# A minibinder against a Pseudoxanthomonas barstar-domain protein

A phenylalanine in a loop near the N-terminus marks this site, alongside a β-strand and a helical arginine. The target is a barstar (barnase inhibitor) domain-containing protein from Pseudoxanthomonas, possibly just one domain of it, and the binder has 76 residues. All structures and binding effects here, however plausible, are computed rather than measured.

Target sequence: MSQSGFDIGLDDATRAGVYKVEAADLPALAAAARDAGLLLRRVDLEGCRDKASLLLRIGTTLDFPAGWGRNWDGLLDALRDLSWLPAPGYVLAIDGVSSLQAARSKDLETLVAVLADAAQWWAEDGVPFWAFLALDSTPRAQGRAR

Starting binder: MKREEAIEKVKKLKEKLKKENGAQVLMMYPEGKELKVDEFIIFLILEDSVIEIDLIFDENANLLSKTTKIRKRKRR

Folding the sequences together gives this model.
């Protein structure tokens, strides 16, 4: 019982990117990130209902410097920088996205695209950048009779 | 797109592996890219090892390949 970590290949920058995962799996993914020596940040988007709150939550979680542009371009620029958080690689565990997906799906789509661009940017330098989107399994809301 | 069908097939495999091994199973799949194939990664977490199963499906949710790797944990 002396070891709690496990290797799932998070140090491989060629595989890093944006992935959907189940929320129940986040603790195991976090443990794997720590064992790989990567910087882990949990981004909790619970209650985010608009772009501004989404961007603020991410910037706060990742300690973005004051005065960063609070828009999609500013987010991408900061994610490609991260000089204030030096690490051999990065893991963003993103939770609480169900209401954003339901109410603001285009903002979630744009966030995914920005994260994917950042991951590709880091991968070109051999740095793994993982974004795990913890989407809850929601029963299909069918079954209302017509 | 048959991606939801492929997801359901992989979820069934995940649940089967959990039951058969009494073990934690992780599932992840790529997001944010237009792909001709759907990739899924399953990790079966055993006491001294991790078994990785890489699954690739075509656009119609037909399984194209299944690759298994064994990752060993080292005490260091």
């Amino acid at each position: 019982m002396s070891q709690s970590g496990f290797d799932i290949g998070l140090d491989d920058a060629t595989r890093a990117g944006v992935y959907k995962v189940e929320a129940a799996d986040l603790p195991a993914l976090a443990a794997a990130a720590r064992d790989a020596g990567l910087l882990l940040r949990r981004v909790d988007l619970e209650g985010c209902r608009d772009k501004a709150s989404l961007l603020l939550r991410i910037g706060t979680t990742l300690d973005f410097p004051a005065g960063w542009g609070r828009n999609w371009d500013g987010l991408l620029d900061a994610l490609r920088d991260l000089s204030w958080l030096p690490a051999p690689g990065y893991v963003l565990a993103i939770d609480g996205v169900s209401s954003l997906q339901a109410a603001r799906s285009k903002d979630l789509e744009t966030l995914v695209a920005v994260l994917a661009d950042a991951a590709q940017w880091w991968a070109e330098d051999g740095v793994p950048f993982w974004a795990f989107l913890a989407l809850d399994s929601t029963p299909r809301a069918q079954g209302r009779a017509r | 797109m048959k991606r939801e069908e492929a997801i359901e097939k992989v979820k069934k495999l995940k649940e089967k592996l959990k039951k058969e091994n009494g073990a934690q199973v992780l599932m992840m799949y790529p997001e944010g890219k237009e792909l001709k194939v759907d990739e899924f990664i399953i990790f079966l977490i055993l006491e001294d090892s991790v078994i990785e199963i890489d699954l690739i499906f075509d656009e119609n949710a037909n399984l194209l390949s299944k690759t298994t790797k064994i990752r060993k944990r080292k005490r260091r």

Initially, the binder's first strand and the following loop form backbone hydrogen bonds with target Lys20 and Val18. Its other strands cover target Phe6 and Ile8 and form salt bridges with target Arg15. Each variant is made from the best design so far.

## 1. Y29F

The Y29F variant is predicted to engage the target about as strongly as the starting design, which is retained. Either ring at this first-strand position lies against target Lys20, and the backbone hydrogen bond persists, so the hydroxyl seems dispensable. An added contact with target Leu135 brings no evident benefit.

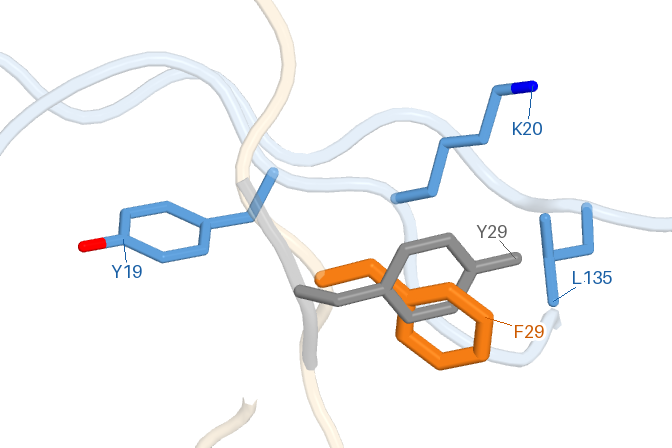
Y29F, with the old side chain in gray, the new one in orange, and target Tyr19, Lys20 and Leu135 in blue. These views use one predicted model apiece and draw its polar contacts as dashes; the description keeps to bonds found in a majority of the models.

## 2. V25I, E31L, F43Y

The expectation is that V25I, E31L and F43Y together weaken binding. Binder Val25 only grazes target Asp25, while Phe43 rests on target Ile8 and loop residue Glu31 forms a salt bridge with target Lys20. Leucine cannot make that bridge, but the variant has no reliable modelled pose, so the cause stays open.

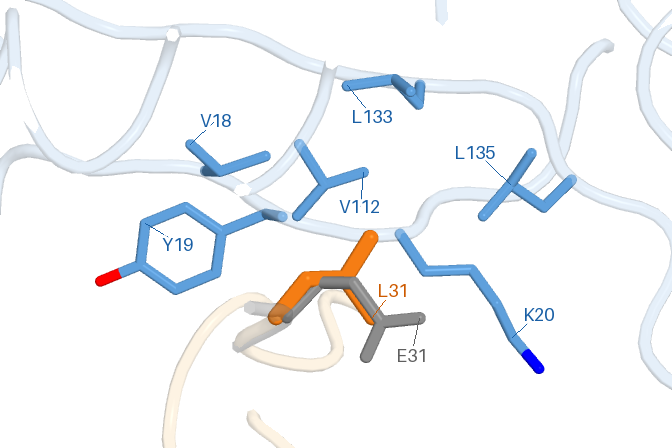
E31L near target Val18, Lys20 and Val112.

## 3. E31D, I45V, R73A

With E31D, I45V and R73A applied, predicted binding is reduced. Binder Asp31 preserves the glutamate's contacts, and Val45 in the second strand still reaches target Phe6. Ala73, in the terminal loop, loses the arginine's contact with that ring. Thinner coverage of Phe6 may explain the decline.

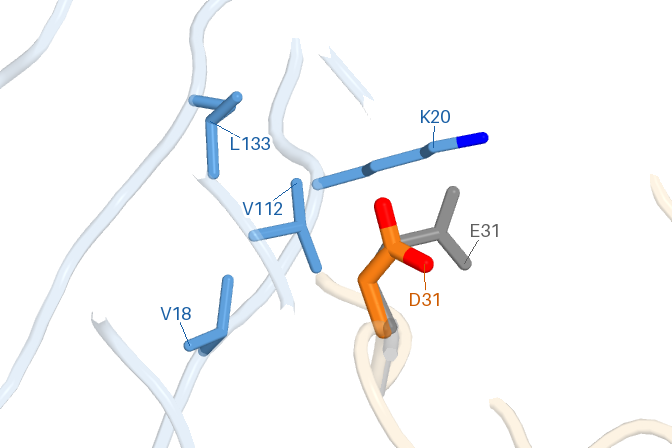
E31D beside target Val18, Lys20 and Val112.

## 4. Q24F, L26Q, I45L

The Q24F, L26Q, I45L variant is predicted to bind far less strongly than the best design so far, and it cannot be placed with confidence. Binder Gln24 hardly reaches target Ala28, and Ile45 contacts target Phe6. Binder Leu26 nestles among target Phe6, Asp25 and Ala28, making a polar amide there a plausible, though unproven, culprit.

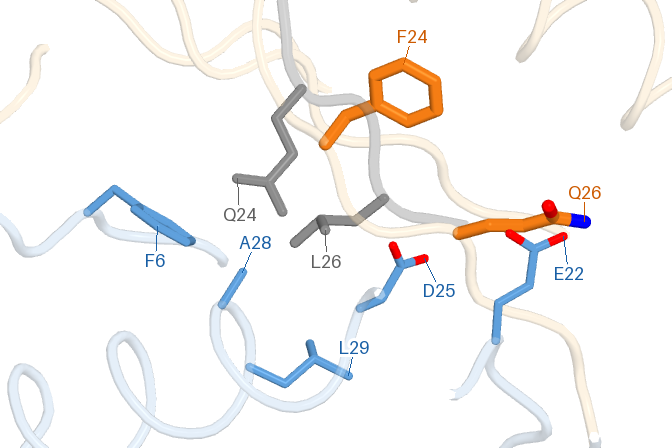
L26Q and Q24F laid onto the earlier design's pose, near target Phe6, Asp25 and Ala28.

## 5. V50F

V50F is expected to weaken binding greatly. Binder Val50, on the third strand, sits against target Phe6, and no dependable pose emerges with phenylalanine. Both side chains are hydrophobic, which suggests that the ring is too large or poorly shaped for this space.

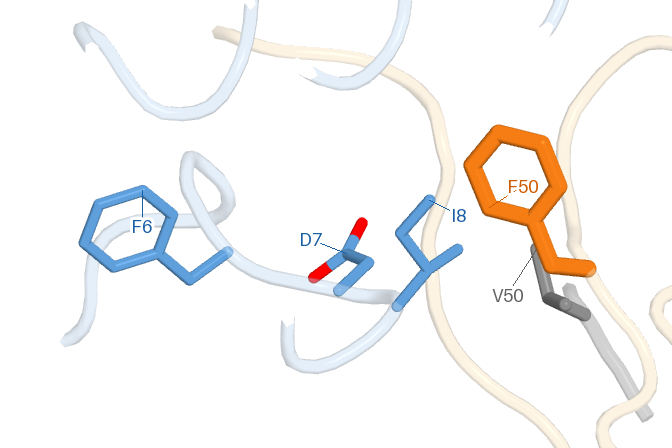
V50F beside target Phe6, Asp7 and Ile8.

## 6. F43V

With F43V applied, computed binding is reduced. Binder Phe43 extends from the second strand onto target Ile8. Valine is probably too short to preserve this nonpolar contact, although the variant's placement is too uncertain to confirm that.

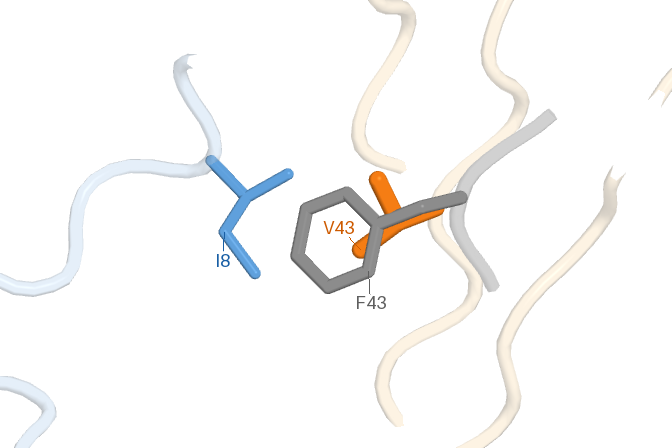
F43V next to target Ile8.

## 7. Y29E

The Y29E variant is predicted to engage the target more strongly than the starting design and becomes the best design so far. Binder Glu29 keeps the backbone hydrogen bond to target Lys20 but loses the ring's packing, and binder Asp54 loses its salt bridge to target Arg15. These contacts do not explain the gain. General attraction to the lysine's positive charge might, though no salt bridge from Glu29 appears here.

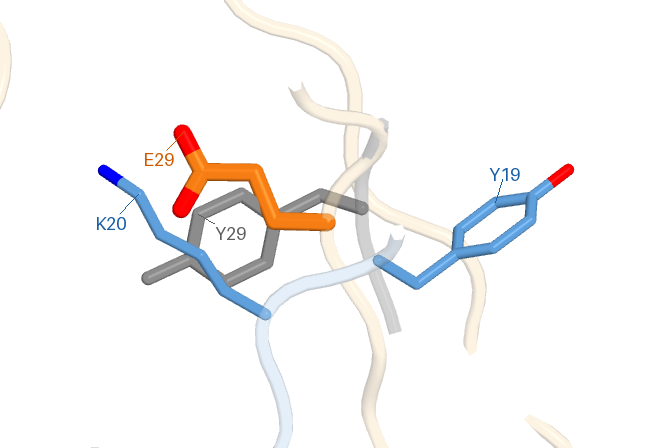
Y29E beside target Tyr19 and Lys20.

## 8. M28L, E31D, R73K

The prediction is that M28L, E31D and R73K weaken binding. On the first strand, Leu28 keeps methionine's contacts with target Tyr19 and Phe132 and adds target Leu29. Binder Lys73, like the arginine, only brushes target Phe6. The shorter Asp31 loses the salt bridge to target Lys20, and binder Met27 loses its backbone hydrogen bond to target Asp25. These losses may outweigh the added packing.

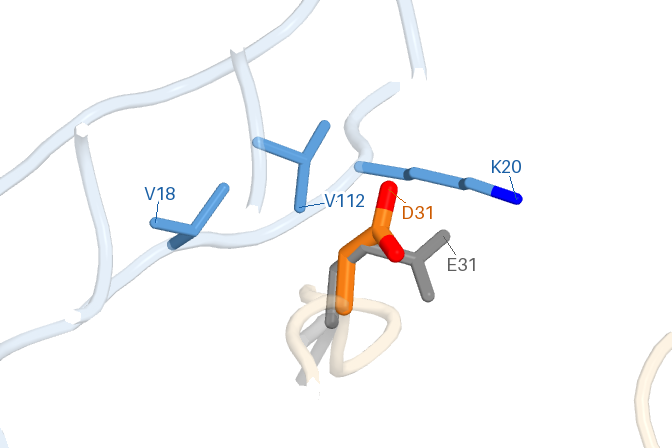
E31D with target Val18, Lys20 and Val112.

## 9. K12E, M27F, E31D

With K12E, M27F and E31D applied, modelled binding is reduced. Binder position 12, in the helix, makes no lasting target contact either way. Binder Phe27 merely skims the surface, without Met27's backbone hydrogen bond to target Asp25, and Asp31 again lacks the bridge to target Lys20. Losing those polar links could account for the result.

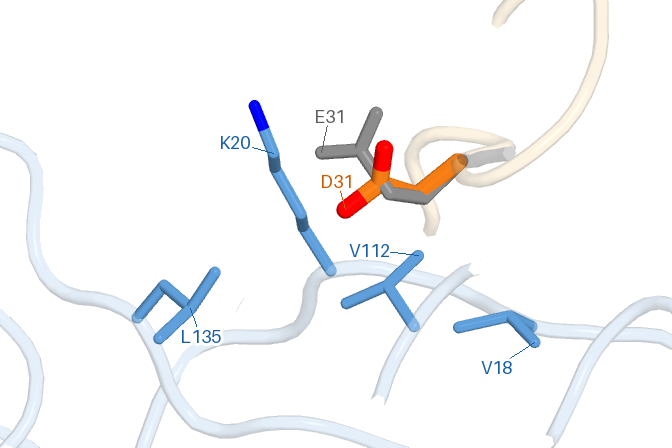
E31D among target Val18, Lys20, Val112 and Leu135.

## 10. Q24R

The Q24R variant is predicted to bind less strongly than the best design so far. Arginine in this binder loop makes fuller contact with target Ala28 than glutamine does, but binder Met27 loses its backbone hydrogen bond to target Asp25. The longer side chain may unsettle the start of the strand.

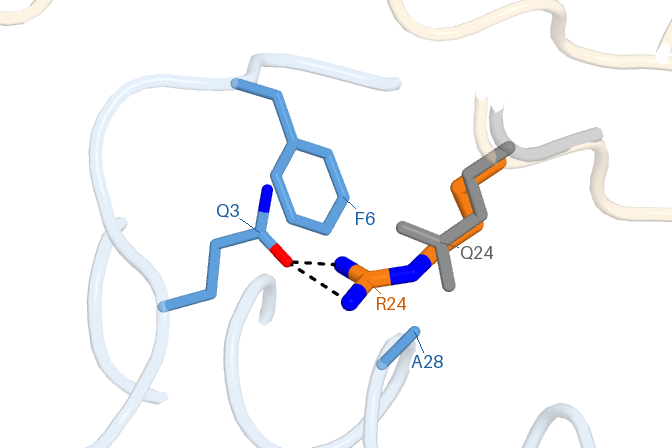
Q24R near target Gln3, Phe6 and Ala28.

## 11. E31D, E34N, V37P

E31D, E34N and V37P are expected to strengthen binding, and all three loop mutations are carried forward. Where binder Glu34 has no stable contact, Asn34 lies against target Gly17 and Val18 and hydrogen-bonds to the Val18 backbone. Neighboring Lys33 and Leu35 now reach target Ala113 and Gln120, respectively.

Binder Asp31 trades target Lys20 for Val112. Pro37, like the valine it replaces, stays off the target but may stiffen the loop. A better seated loop is the likely benefit, though no single mutation can be credited.

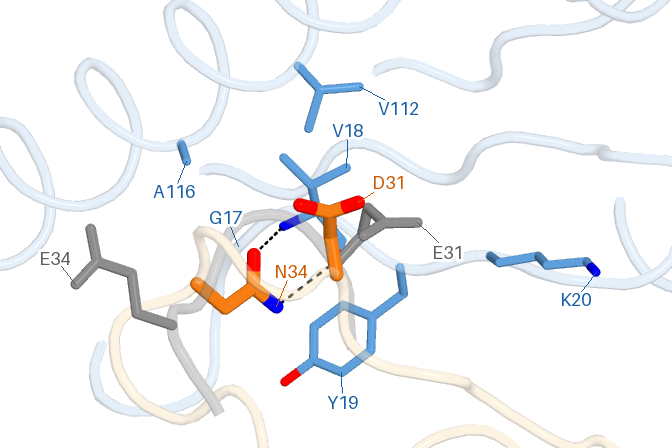
E31D and E34N near target Gly17, Val18, Lys20 and Val112.

## 12. M28L, P30V, L35Y

With M28L, P30V and L35Y applied, predicted binding is roughly maintained, and the best design so far stands. Binder Leu28 exchanges target Trp130 for Val21, while Val30 meets target Tyr19 as proline does. In the loop, Tyr35 loses target Gln120 and Asn34 loses its hydrogen bond, but Asp31 picks up target Lys20. Gains and losses may cancel.

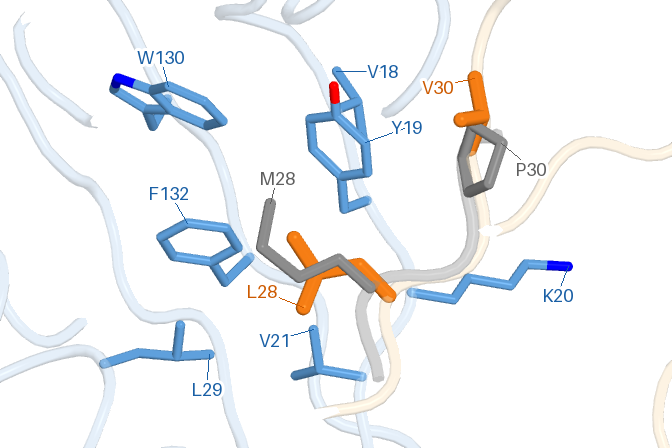
M28L and P30V near target Tyr19, Val21, Trp130 and Phe132.

## 13. M28V, E29R, R73K

The M28V, E29R, R73K variant is predicted to engage the target far less strongly than the best design so far, and its pose shifts. Binder Val28 no longer reaches target Trp130 or Phe132, and Arg29 puts a positive charge beside target Lys20. Binder Lys73 lacks arginine's hydrogen bonds to the backbone of target Ser4 and Gly5. Repulsion and poorer packing probably both contribute.

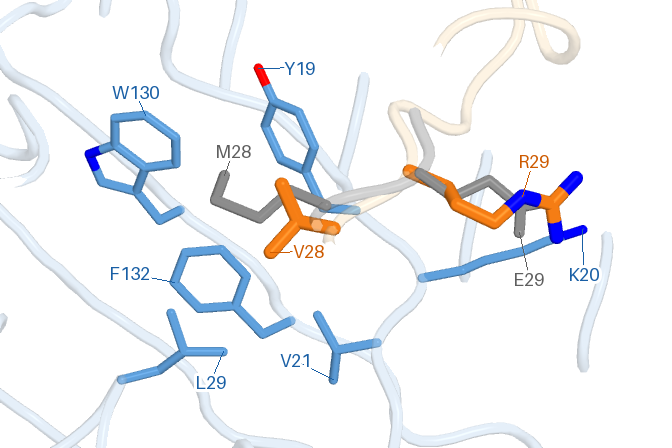
M28V and E29R beside target Tyr19, Lys20, Trp130 and Phe132.

## 14. M27W, E29V, K72H

The expectation is that M27W, E29V and K72H weaken binding sharply. Binder Trp27 gains a hydrogen bond to target Glu22, while position 72 on the fourth strand still scarcely meets target Asp7. Binder Val29 keeps the backbone pairing with target Lys20 but removes the negative charge, and Asn34 loses its hydrogen bond to target Val18. Either loss could matter, as could tryptophan's bulk.

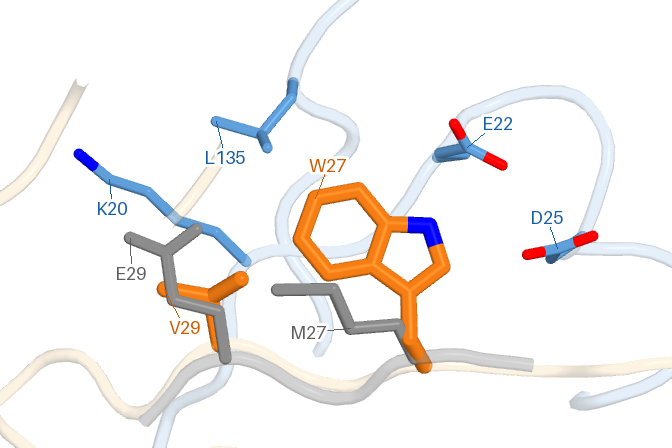
E29V and M27W near target Lys20, Glu22 and Asp25.

## 15. L26M, F43Y, V50N

With L26M, F43Y and V50N applied, computed binding is greatly reduced. Binder Met26 adds a contact with target Leu29, and Tyr43 hydrogen-bonds to the backbone of target Ile8. However, polar Asn50 gives up valine's contact with target Phe6, and binder Glu52 and Asp54 lose their bridges to target Arg15. A loosened third strand seems the likeliest cost.

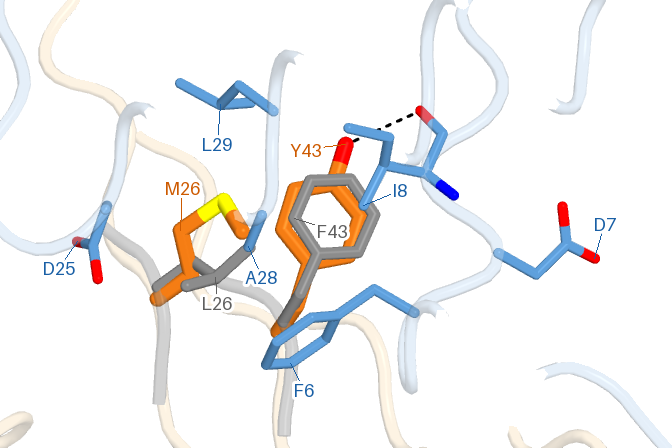
L26M and F43Y near target Phe6, Ile8, Asp25 and Leu29.

## 16. M28L, L46K, R73K

The M28L, L46K, R73K variant is predicted to bind more strongly than the best design so far and replaces it. Binder Leu28 swaps target Trp130 for Leu29 while keeping Tyr19 and Phe132, and binder Leu26 regains target Ala28. Binder Lys73 keeps target Phe6 but not arginine's hydrogen bonds. Loop position 46 makes no persistent target contact before or after.

Snugger hydrophobic packing may help. However, M28L and R73K also occur in variants that fare no better, and L46K is never tested alone, so the source of the gain is unresolved.

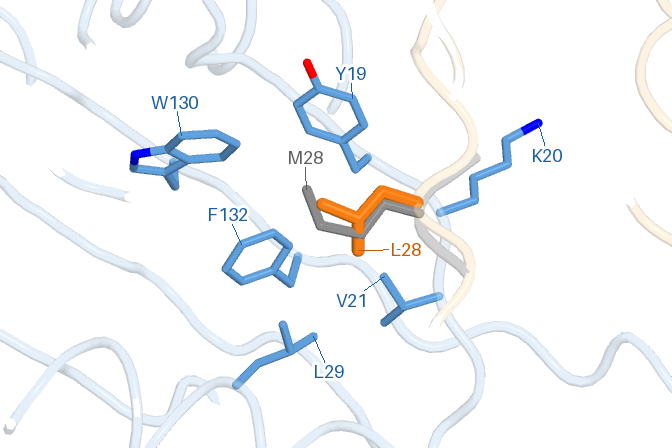
M28L among target Tyr19, Leu29, Trp130 and Phe132.

## 17. N34D, F43Y, K73Y

N34D, F43Y and K73Y are expected to weaken binding. Binder Tyr73 keeps the contact with target Phe6, and Tyr43 again hydrogen-bonds to target Ile8. Binder Asp34, however, lets go of target Gly17 and Val18. Unlike asparagine, aspartate has no side-chain hydrogen-bond donor, which may cost the loop its anchor.

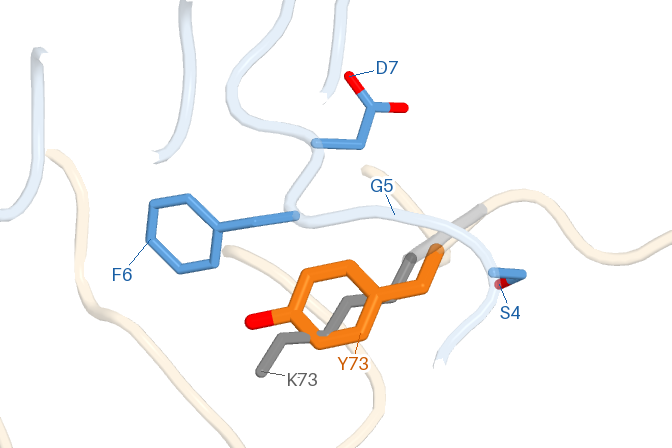
K73Y near target Ser4, Gly5 and Phe6, with the old binder laid onto the new pose.

## 18. V50E

With V50E applied, predicted binding falls steeply. Binder Glu50 contacts target Ile8 instead of Phe6, and binder Glu39 loses a salt bridge to target Arg15. Burying a carboxylate in this nonpolar patch is probably costly. Alongside the phenylalanine and asparagine variants, this suggests that position 50 needs both compactness and hydrophobicity.

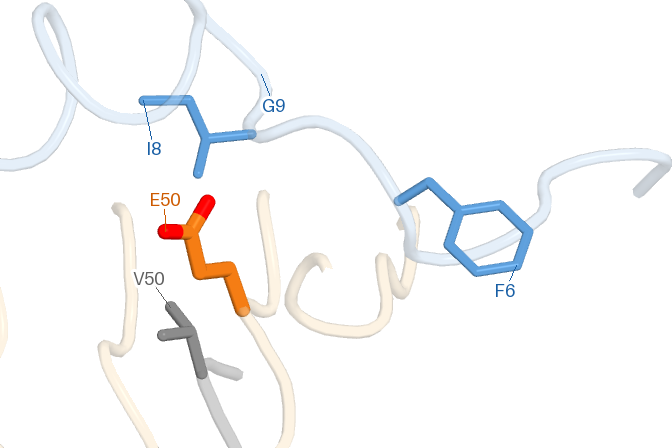
V50E beside target Phe6, Ile8 and Gly9.

## The final design

Variant 16 is the best overall, with far better predicted binding than the start and a confidently modelled interface. It carries M28L, Y29E, E31D, E34N, V37P, L46K and R73K.

Final binder: MKREEAIEKVKKLKEKLKKENGAQVLMLEPDGKNLKPDEFIIFLIKEDSVIEIDLIFDENANLLSKTTKIRKKKRR

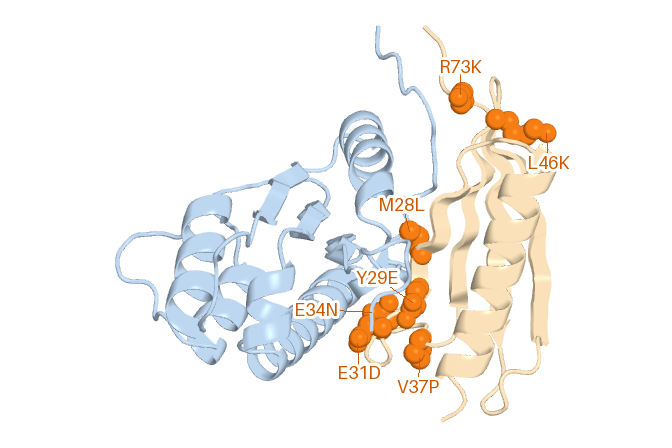
The final complex, with the target in pale blue, the binder in pale orange, and side chains that differ from the start as orange spheres.

## What this target wants from a binder

The predictions favor fitted nonpolar cover over target Phe6 and Ile8, from a compact Val50, a large Phe43 and neighboring Ile45 on the binder. Leucines at binder positions 26 and 28 suit the adjoining patch of target Tyr19, Ala28, Leu29 and Phe132.

They also favor backbone pairing from binder positions 29 and 31 to target Lys20 and Val18, preferably with glutamate at 29. In the following loop, Asp31, Asn34 and Pro37 are favored as a set, with the asparagine bonding to the target backbone. Binder Glu39, Glu52 and Asp54 supply negative charge around target Arg15.

The clearest things to avoid are bulk or negative charge at binder position 50 and a small side chain at 43. Combined mutations also argue, less directly, against polar residues at 26 or 50, valine at 28, arginine or valine at 29, and aspartate at 34. An added contact often fails to improve predicted binding when established ones are lost along the way.